The target is a transcriptional regulator from Gammaproteobacteria.

Target sequence: MNCNPINWEDVPYTPSKYDDVTVPNGVVSIIVDQDVSILAAWRIYRGLSQYEVAEKLNTAQSTVSQWEASDRPQKRTREKLAALYNCTPEQLIP

Starting minibinder: GEEEEEEEESEEEREEARRMLRELIRIVLRMLADPAISEEIKRELNEILWEALMAYQGHHPGFPVQVLSMKVLRVLQ

Every structure and effect here comes from computing and comparing predicted interfaces, and none is measured.

Q: Quick question: do the edits R22I and L53E make the binder hold the target better in the model?

A: No, predicted binding is far worse. In the starting design, our template, Arg22 in helix 1 lies against the target's Val32, and Leu53 in helix 2 against its Val28 and Ile31. The variant cannot be placed reliably on the target. Burying a charged glutamate among greasy side chains is a likely cost, though the loss of the arginine may also matter.

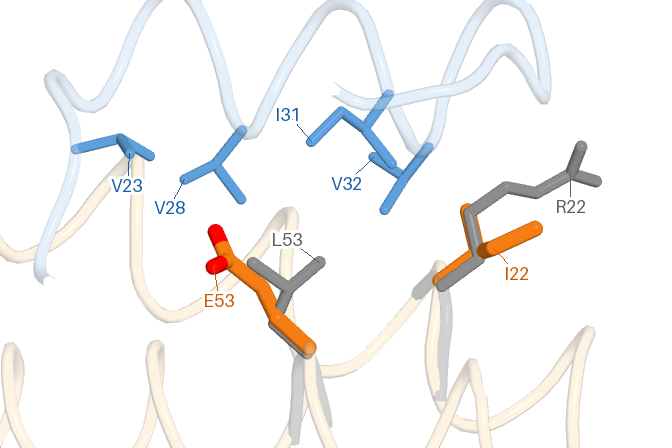
L53E and R22I laid onto the template's pose, with old side chains in gray, new ones in orange, and the target's Val23, Val28, Ile31 and Val32 in blue. Only one of the repeated predictions is pictured each time, with dashes for its possible hydrogen bonds; the description keeps to bonds found in a majority of the models.

Q: Do R18H and L32M bring about stronger predicted binding than the template's?

A: No, it weakens. The binder's Arg18 forms a salt bridge with the target's Asp35, which the shorter, mostly neutral histidine only grazes. Leu32 just brushes the target's Asn25, and methionine finds no lasting partner. The lost charge pair is the more obvious suspect, but this step does not separate the edits.

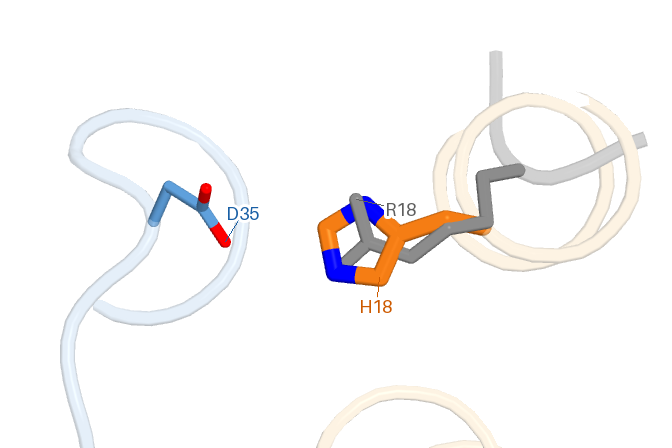
R18H beside the target's Asp35.

Q: Is the variant with L29F and L32A predicted to bind more strongly?

A: No, it appears to bind much more weakly, and its position on the target becomes uncertain. The binder's Leu29 nestles among the target's Asn25, Val28 and Ser29, where a rigid phenyl ring may not fit. Alanine at 32 also removes bulk that could support helix 1, so either edit may be responsible.

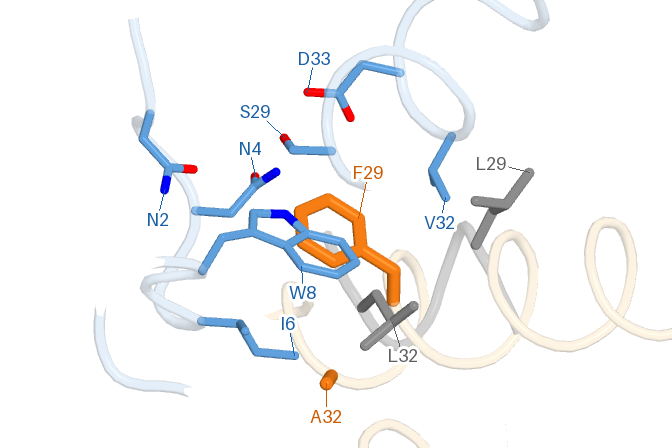
L29F and L32A, with target residues including Ile6, Trp8, Ser29, Val32 and Asp33.

Q: If we introduce Y56G, should we expect the binder to improve?

A: No, expect a steep decline. Tyr56, in the binder's helix 2, rests its ring on the target's Val32 and hydrogen bonds to Asp35. Glycine can do neither and tends to loosen helices, which may together explain why no dependable complex emerges.

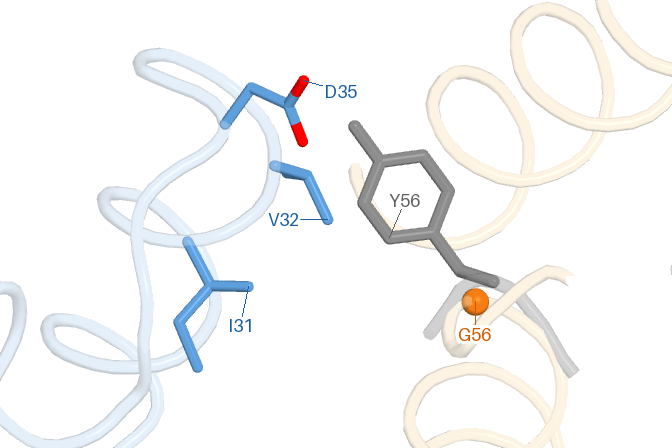
Y56G laid onto the template's pose, with the target's Ile31, Val32 and Asp35.

Q: In what direction, if any, does L29R move predicted binding?

A: Sharply downward. The leucine that sits against the target's Asn25, Val28 and Ser29 gives way to a long, charged side chain, and the model no longer settles on a binding arrangement. None of those neighbors offers an opposite charge, so the site probably suits a compact hydrophobic residue.

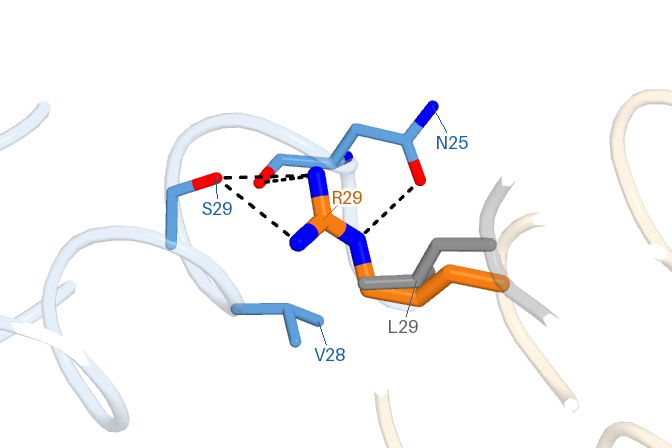
L29R with the target's Asn25, Val28 and Ser29.

Q: Briefly, what is the expected effect of Y56F?

A: It is expected to leave binding about the same. Phenylalanine lacks the hydroxyl that bonds to the target's Asp35, but its ring covers Ile31 as well as Val32. The binder's Arg22 also gains a hydrogen bond to the backbone of Val32. In this template the tyrosine's bond seems dispensable, or else compensated. With no gain, we keep Tyr56.

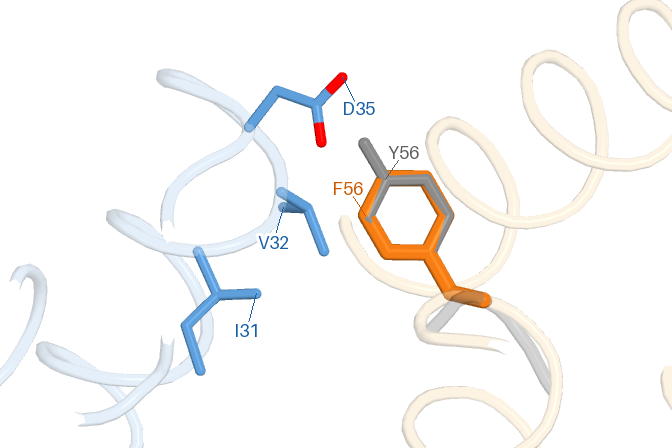
Y56F, with the old binder laid onto the new pose, near the target's Ile31, Val32 and Asp35.

Q: Do L32Y and Y56L make the modelled binder bind better?

A: No, it is predicted to bind worse. Tyrosine at 32 only skims the target's Asn25, as leucine does. Leucine at 56 gives up Val32 and Asp35 for a faint touch on Ile31. The binder shifts: Arg22 replaces Arg18 as the partner of Asp35, and His59 loses its hydrogen bond to the backbone of the target's Pro94. New contacts from the binder's Arg26 and Trp50 apparently cannot make up the difference. Losing the ring at 56 is a plausible cause, although both edits may contribute.

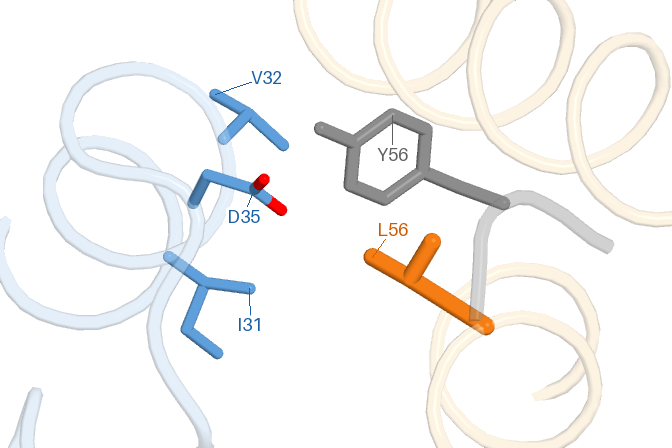
Y56L with the target's Ile31, Val32 and Asp35.

Q: Does N46Q bring about stronger binding than the template in the prediction?

A: Yes, stronger predicted binding results. Asn46, in the binder's helix 2, hardly reaches the target's Asn25. Glutamine carries the same amide one carbon farther out, hydrogen bonds to Asn25, and lies along Thr14 and Ser16 in a target loop. The extra reach seems to suit this polar patch. Elsewhere, the binder's Leu29 and Ala33 meet the target's Trp8, and Ala33 also meets Ile6, while the binder's Trp50 lets go of Val21. This variant becomes the template.

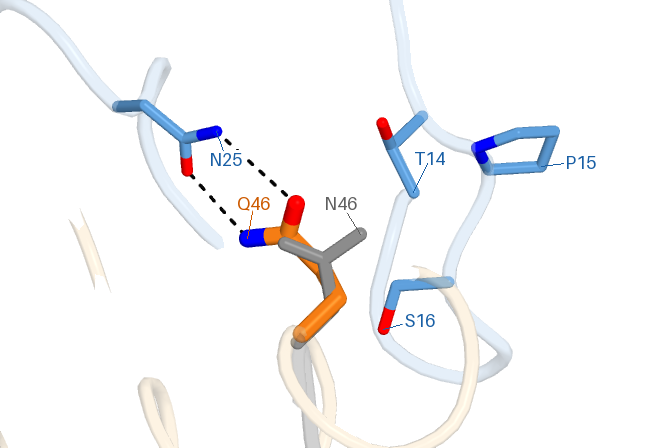
N46Q, with the old binder laid onto the new pose, among the target's Thr14, Pro15, Ser16 and Asn25.

Q: Is the variant with Y56W and G58R predicted to bind more strongly?

A: No, it appears to bind more weakly. Tyr56 now touches the target's Ile31 and Val32 and bonds to Asp35, whereas tryptophan keeps only Val32. Position 58, in the loop after the binder's helix 2, stays clear of the target with either residue. Leu29 and Ala33 also lose the target's Trp8. The cause could lie with the larger ring, the altered loop, or both.

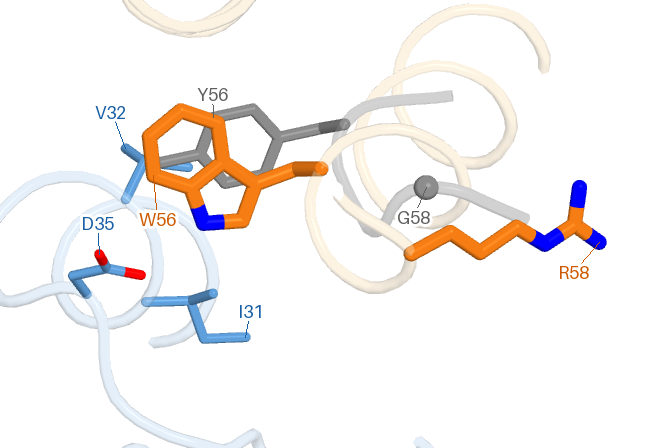
Y56W and G58R, with the target's Ile31, Val32 and Asp35.

Q: If we introduce Q46H and L49Y, should we expect improvement?

A: No, expect a large decline, with no trustworthy placement of the binder. Histidine replaces the flexible amide that meets the target's Thr14, Ser16 and Asn25. One helical turn along, tyrosine replaces a leucine that lightly touches Asn25 and Val28. Neighboring rings may crowd this stretch of the interface, but we cannot apportion the blame.

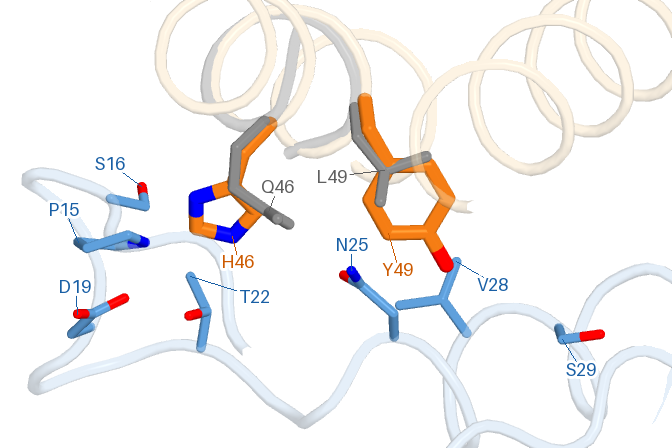
Q46H and L49Y laid onto the template's pose, with target residues including Ser16, Thr22, Asn25 and Val28.

Q: In what direction, if any, do H59G and L68F move predicted binding?

A: Downward. The binder's loop residue His59 has only a light contact with the target's Pro94, and glycine has none. Position 68, in helix 3, is off the interface before and after. Farther away, the binder's Glu47 and Trp50 lose their contacts with the target's Lys17 and Tyr18, respectively. A looser loop or a repacked binder could be responsible.

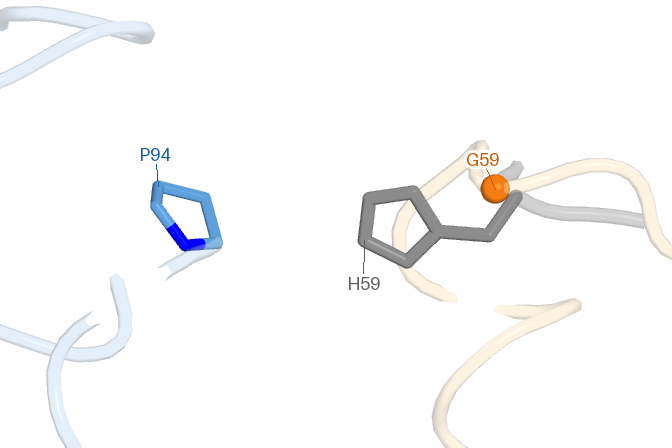
H59G near the target's Pro94.

Q: In short, what is the expected effect of K42L with L53A?

A: They are expected to diminish binding greatly. Lys42, in the binder's helix 2, leans on the target's Thr14, and leucine there loses touch. Alanine at 53 scarcely reaches Val28, where leucine covers both Val28 and Ile31, so it probably leaves a hollow in the hydrophobic contact. The bond from Tyr56 to the target's Asp35 goes too, as do contacts with its Trp8 and Lys17. Either edit could contribute.

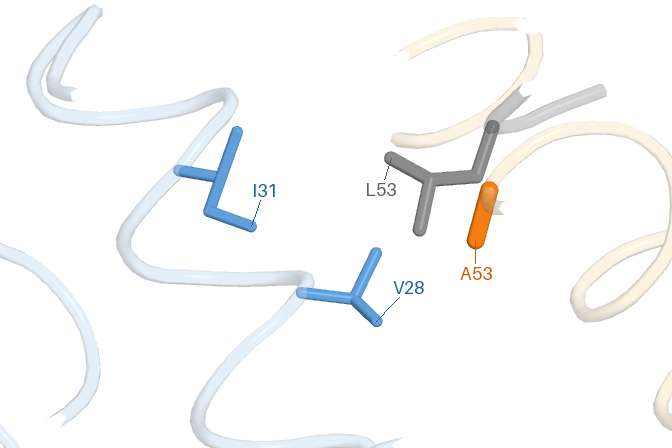
L53A facing the target's Val28 and Ile31.

Q: Do Y56W and Q57L make the binder bind better in the model?

A: Yes, predicted binding goes up. Tryptophan again keeps the target's Val32 while giving up Ile31 and the bond to Asp35. Next door, Gln57 makes no lasting contact, but leucine just reaches Ile31. The binder's Arg43 also comes to rest on the target's Thr14. The pair may give the end of helix 2 a better hydrophobic face, though such small contact changes do not fully explain the gain, and neither edit is tested alone. Both enter the template.

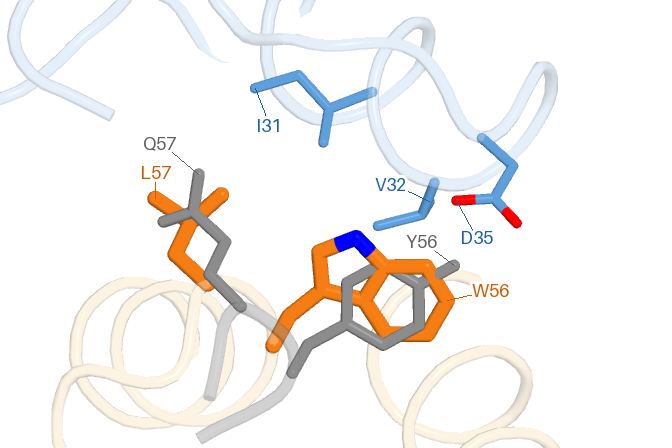
Y56W and Q57L with the target's Ile31, Val32 and Asp35.

Q: Does E6D bring about stronger predicted binding than the template's?

A: No, it roughly matches the template. Position 6 lies in the acidic start of the binder's helix 1, and neither residue engages the target. Shortening a side chain there while keeping its charge presumably goes unnoticed at the interface. We keep Glu6.

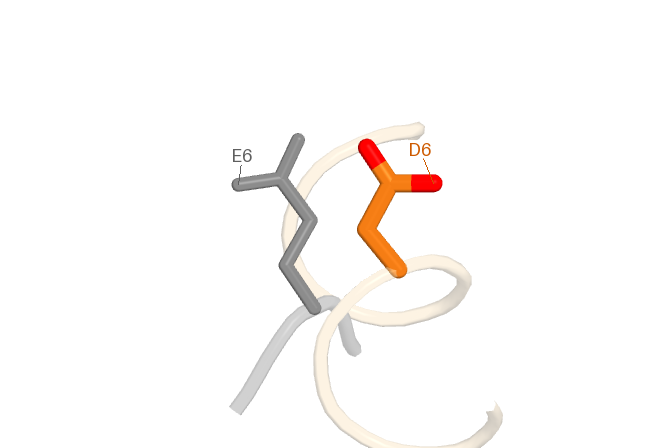
E6D, with no target residue close enough to draw.

Q: Is the L49M variant predicted to bind more strongly?

A: No, it appears to bind more weakly. Both side chains contact the target's Val28, but the binder's Arg43 leaves Thr14, Glu47 loses its hydrogen bond to the backbone of Lys17, and Trp50 loses its bond to Ser16. His59 gains contact with the target's Pro94, apparently too little to compensate. Branched leucine may seat helix 2 against the target's loop better than the longer, floppier methionine does.

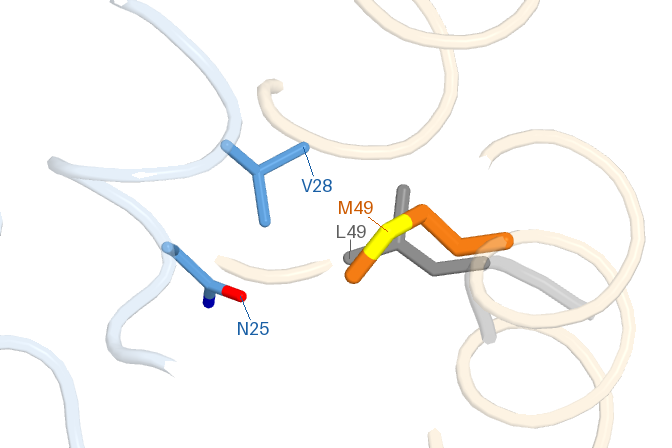
L49M with the target's Asn25 and Val28.

Q: If we introduce W56F, should we expect the binder to improve?

A: No, expect a severe decline. Phenylalanine touches the target's Ile31 as well as Val32, but the whole binder moves. Its Trp50, Met54 and Leu57 land on the target's Pro94, while Leu29 and Ala33 leave the patch formed by Ile6 and Trp8. Phenylalanine is harmless in the starting design, so the best ring at 56 seems to depend on its surroundings, which now include Gln46 and Leu57.

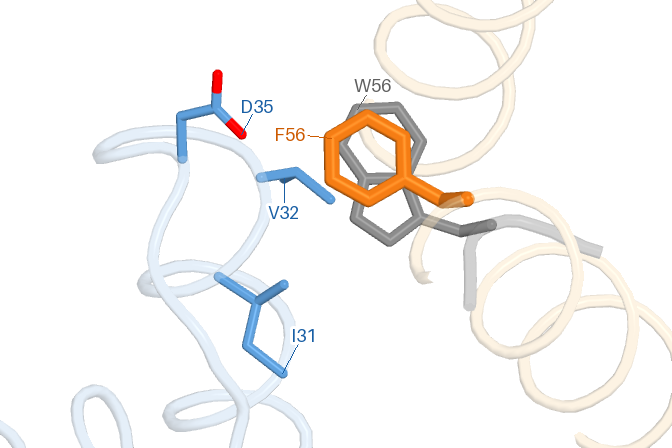
W56F with the target's Ile31, Val32 and Asp35.

Q: In what direction, if any, does G58R alone move predicted binding?

A: Downward. Neither residue holds on to the target, yet the binder shifts, gaining contacts with the target's Val21 and Pro94 and losing those with Ile6 and Trp8. Glycine allows backbone angles that arginine disfavors, and the loop after helix 2 may need them. This suggests that G58R also contributes to the decline in its earlier pairing with Y56W.

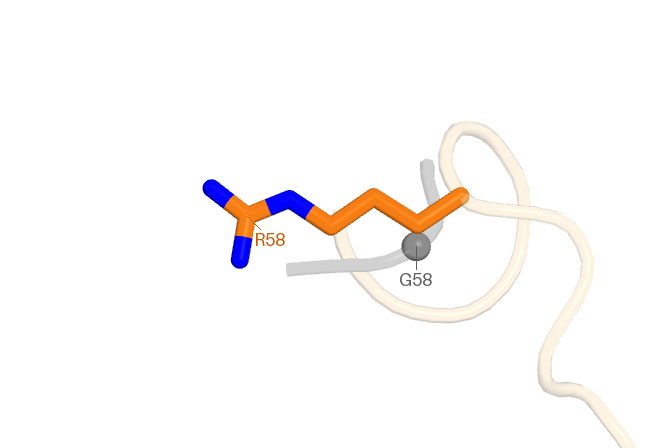
G58R, with no target residue near enough to show.

Q: What is the expected effect of R18F?

A: It is expected to diminish binding greatly. The salt bridge to the target's Asp35 disappears, and phenylalanine finds nothing in its place. The binder's Ala33 also loses Ile6 and Trp8, and Glu47 loses its bond to the backbone of Lys17. Together with the step containing R18H, this suggests that a long, positive side chain at 18 helps anchor the binder.

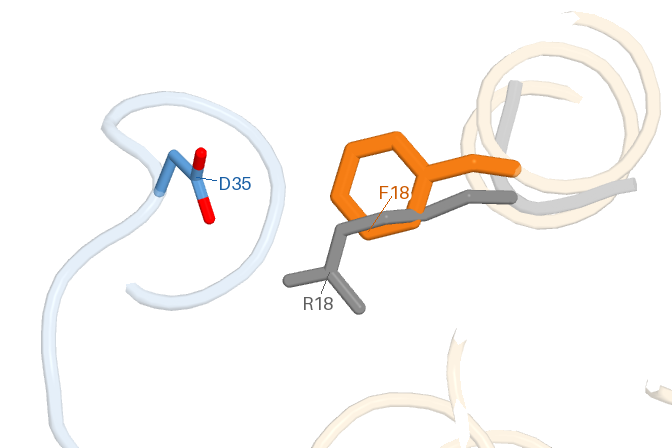
R18F near the target's Asp35.

Q: Do E6D and L68N make the modelled binder bind better?

A: No, it is predicted to bind worse. Neither position engages the target before or after, but the binder slides away from the target's Ile6 and Trp8 and picks up contacts with Val21 and Pro94. Since E6D alone is neutral in this template, L68N is the likelier cause. A polar asparagine in helix 3 may disturb the packing that supports the binding helices.

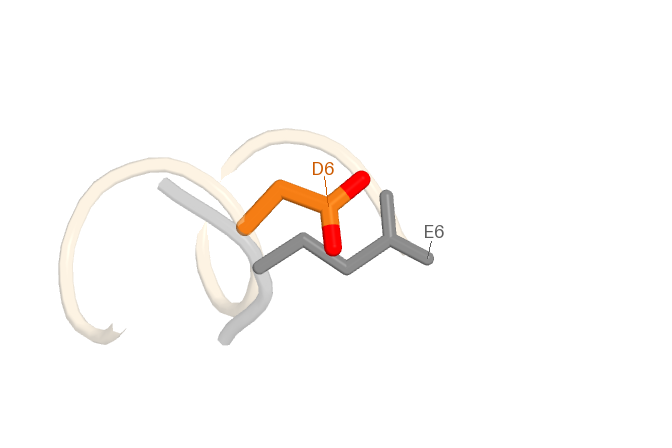
E6D, with the old binder laid onto the new pose and no target residue within drawing range.

The best design overall is therefore the template carrying N46Q, Y56W and Q57L. It has a confidently modelled interface and is predicted to bind far better than the starting design.

Final minibinder: GEEEEEEEESEEEREEARRMLRELIRIVLRMLADPAISEEIKRELQEILWEALMAWLGHHPGFPVQVLSMKVLRVLQ

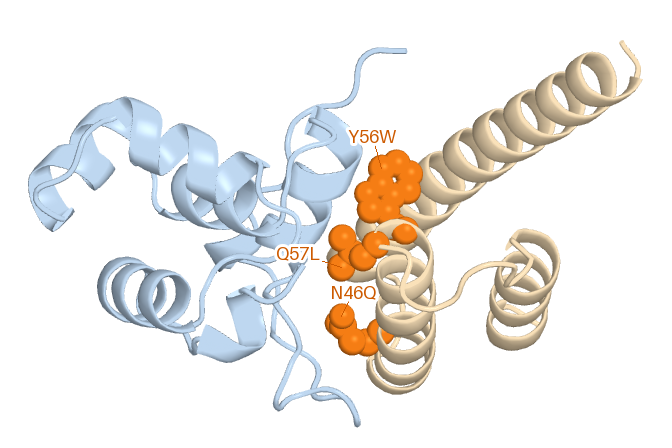
The final complex, with the target in pale blue, the binder in pale orange, and side chains that differ from the start as orange spheres.

So what does this target want? The predictions favor a hydrophobic face against its helix bearing Val28, Ile31 and Val32, built from the binder's Ile25, Leu29, Leu49, Leu53 and Trp56, with Leu57 at the edge. Leucine is the preferred residue among those tried at 29, 49 and 53, and position 56 favors an aromatic ring, specifically tryptophan in the final setting. Leu29 and Ala33 extend this face to the target's Trp8 and Ile6, contacts that many of the poorer variants lose.

Around that center, the predictions favor polar side chains with enough reach. The binder's Arg18 and Arg26 pair with the target's Asp35 and Asp33, Arg22 bonds to the backbone of Val32, and His59 to that of Pro94. Gln46 bonds to the target's Asn25 and joins Arg43, Glu47 and Trp50 along the loop from Thr14 to Val23.

The predictions disfavor charge in the hydrophobic center, stripping the side chain from position 53 or 56, and giving up the positive charge at 18. They also favor keeping Gly58 and Leu68, which make no lasting contact with the target but probably help hold the binder in a shape that fits it.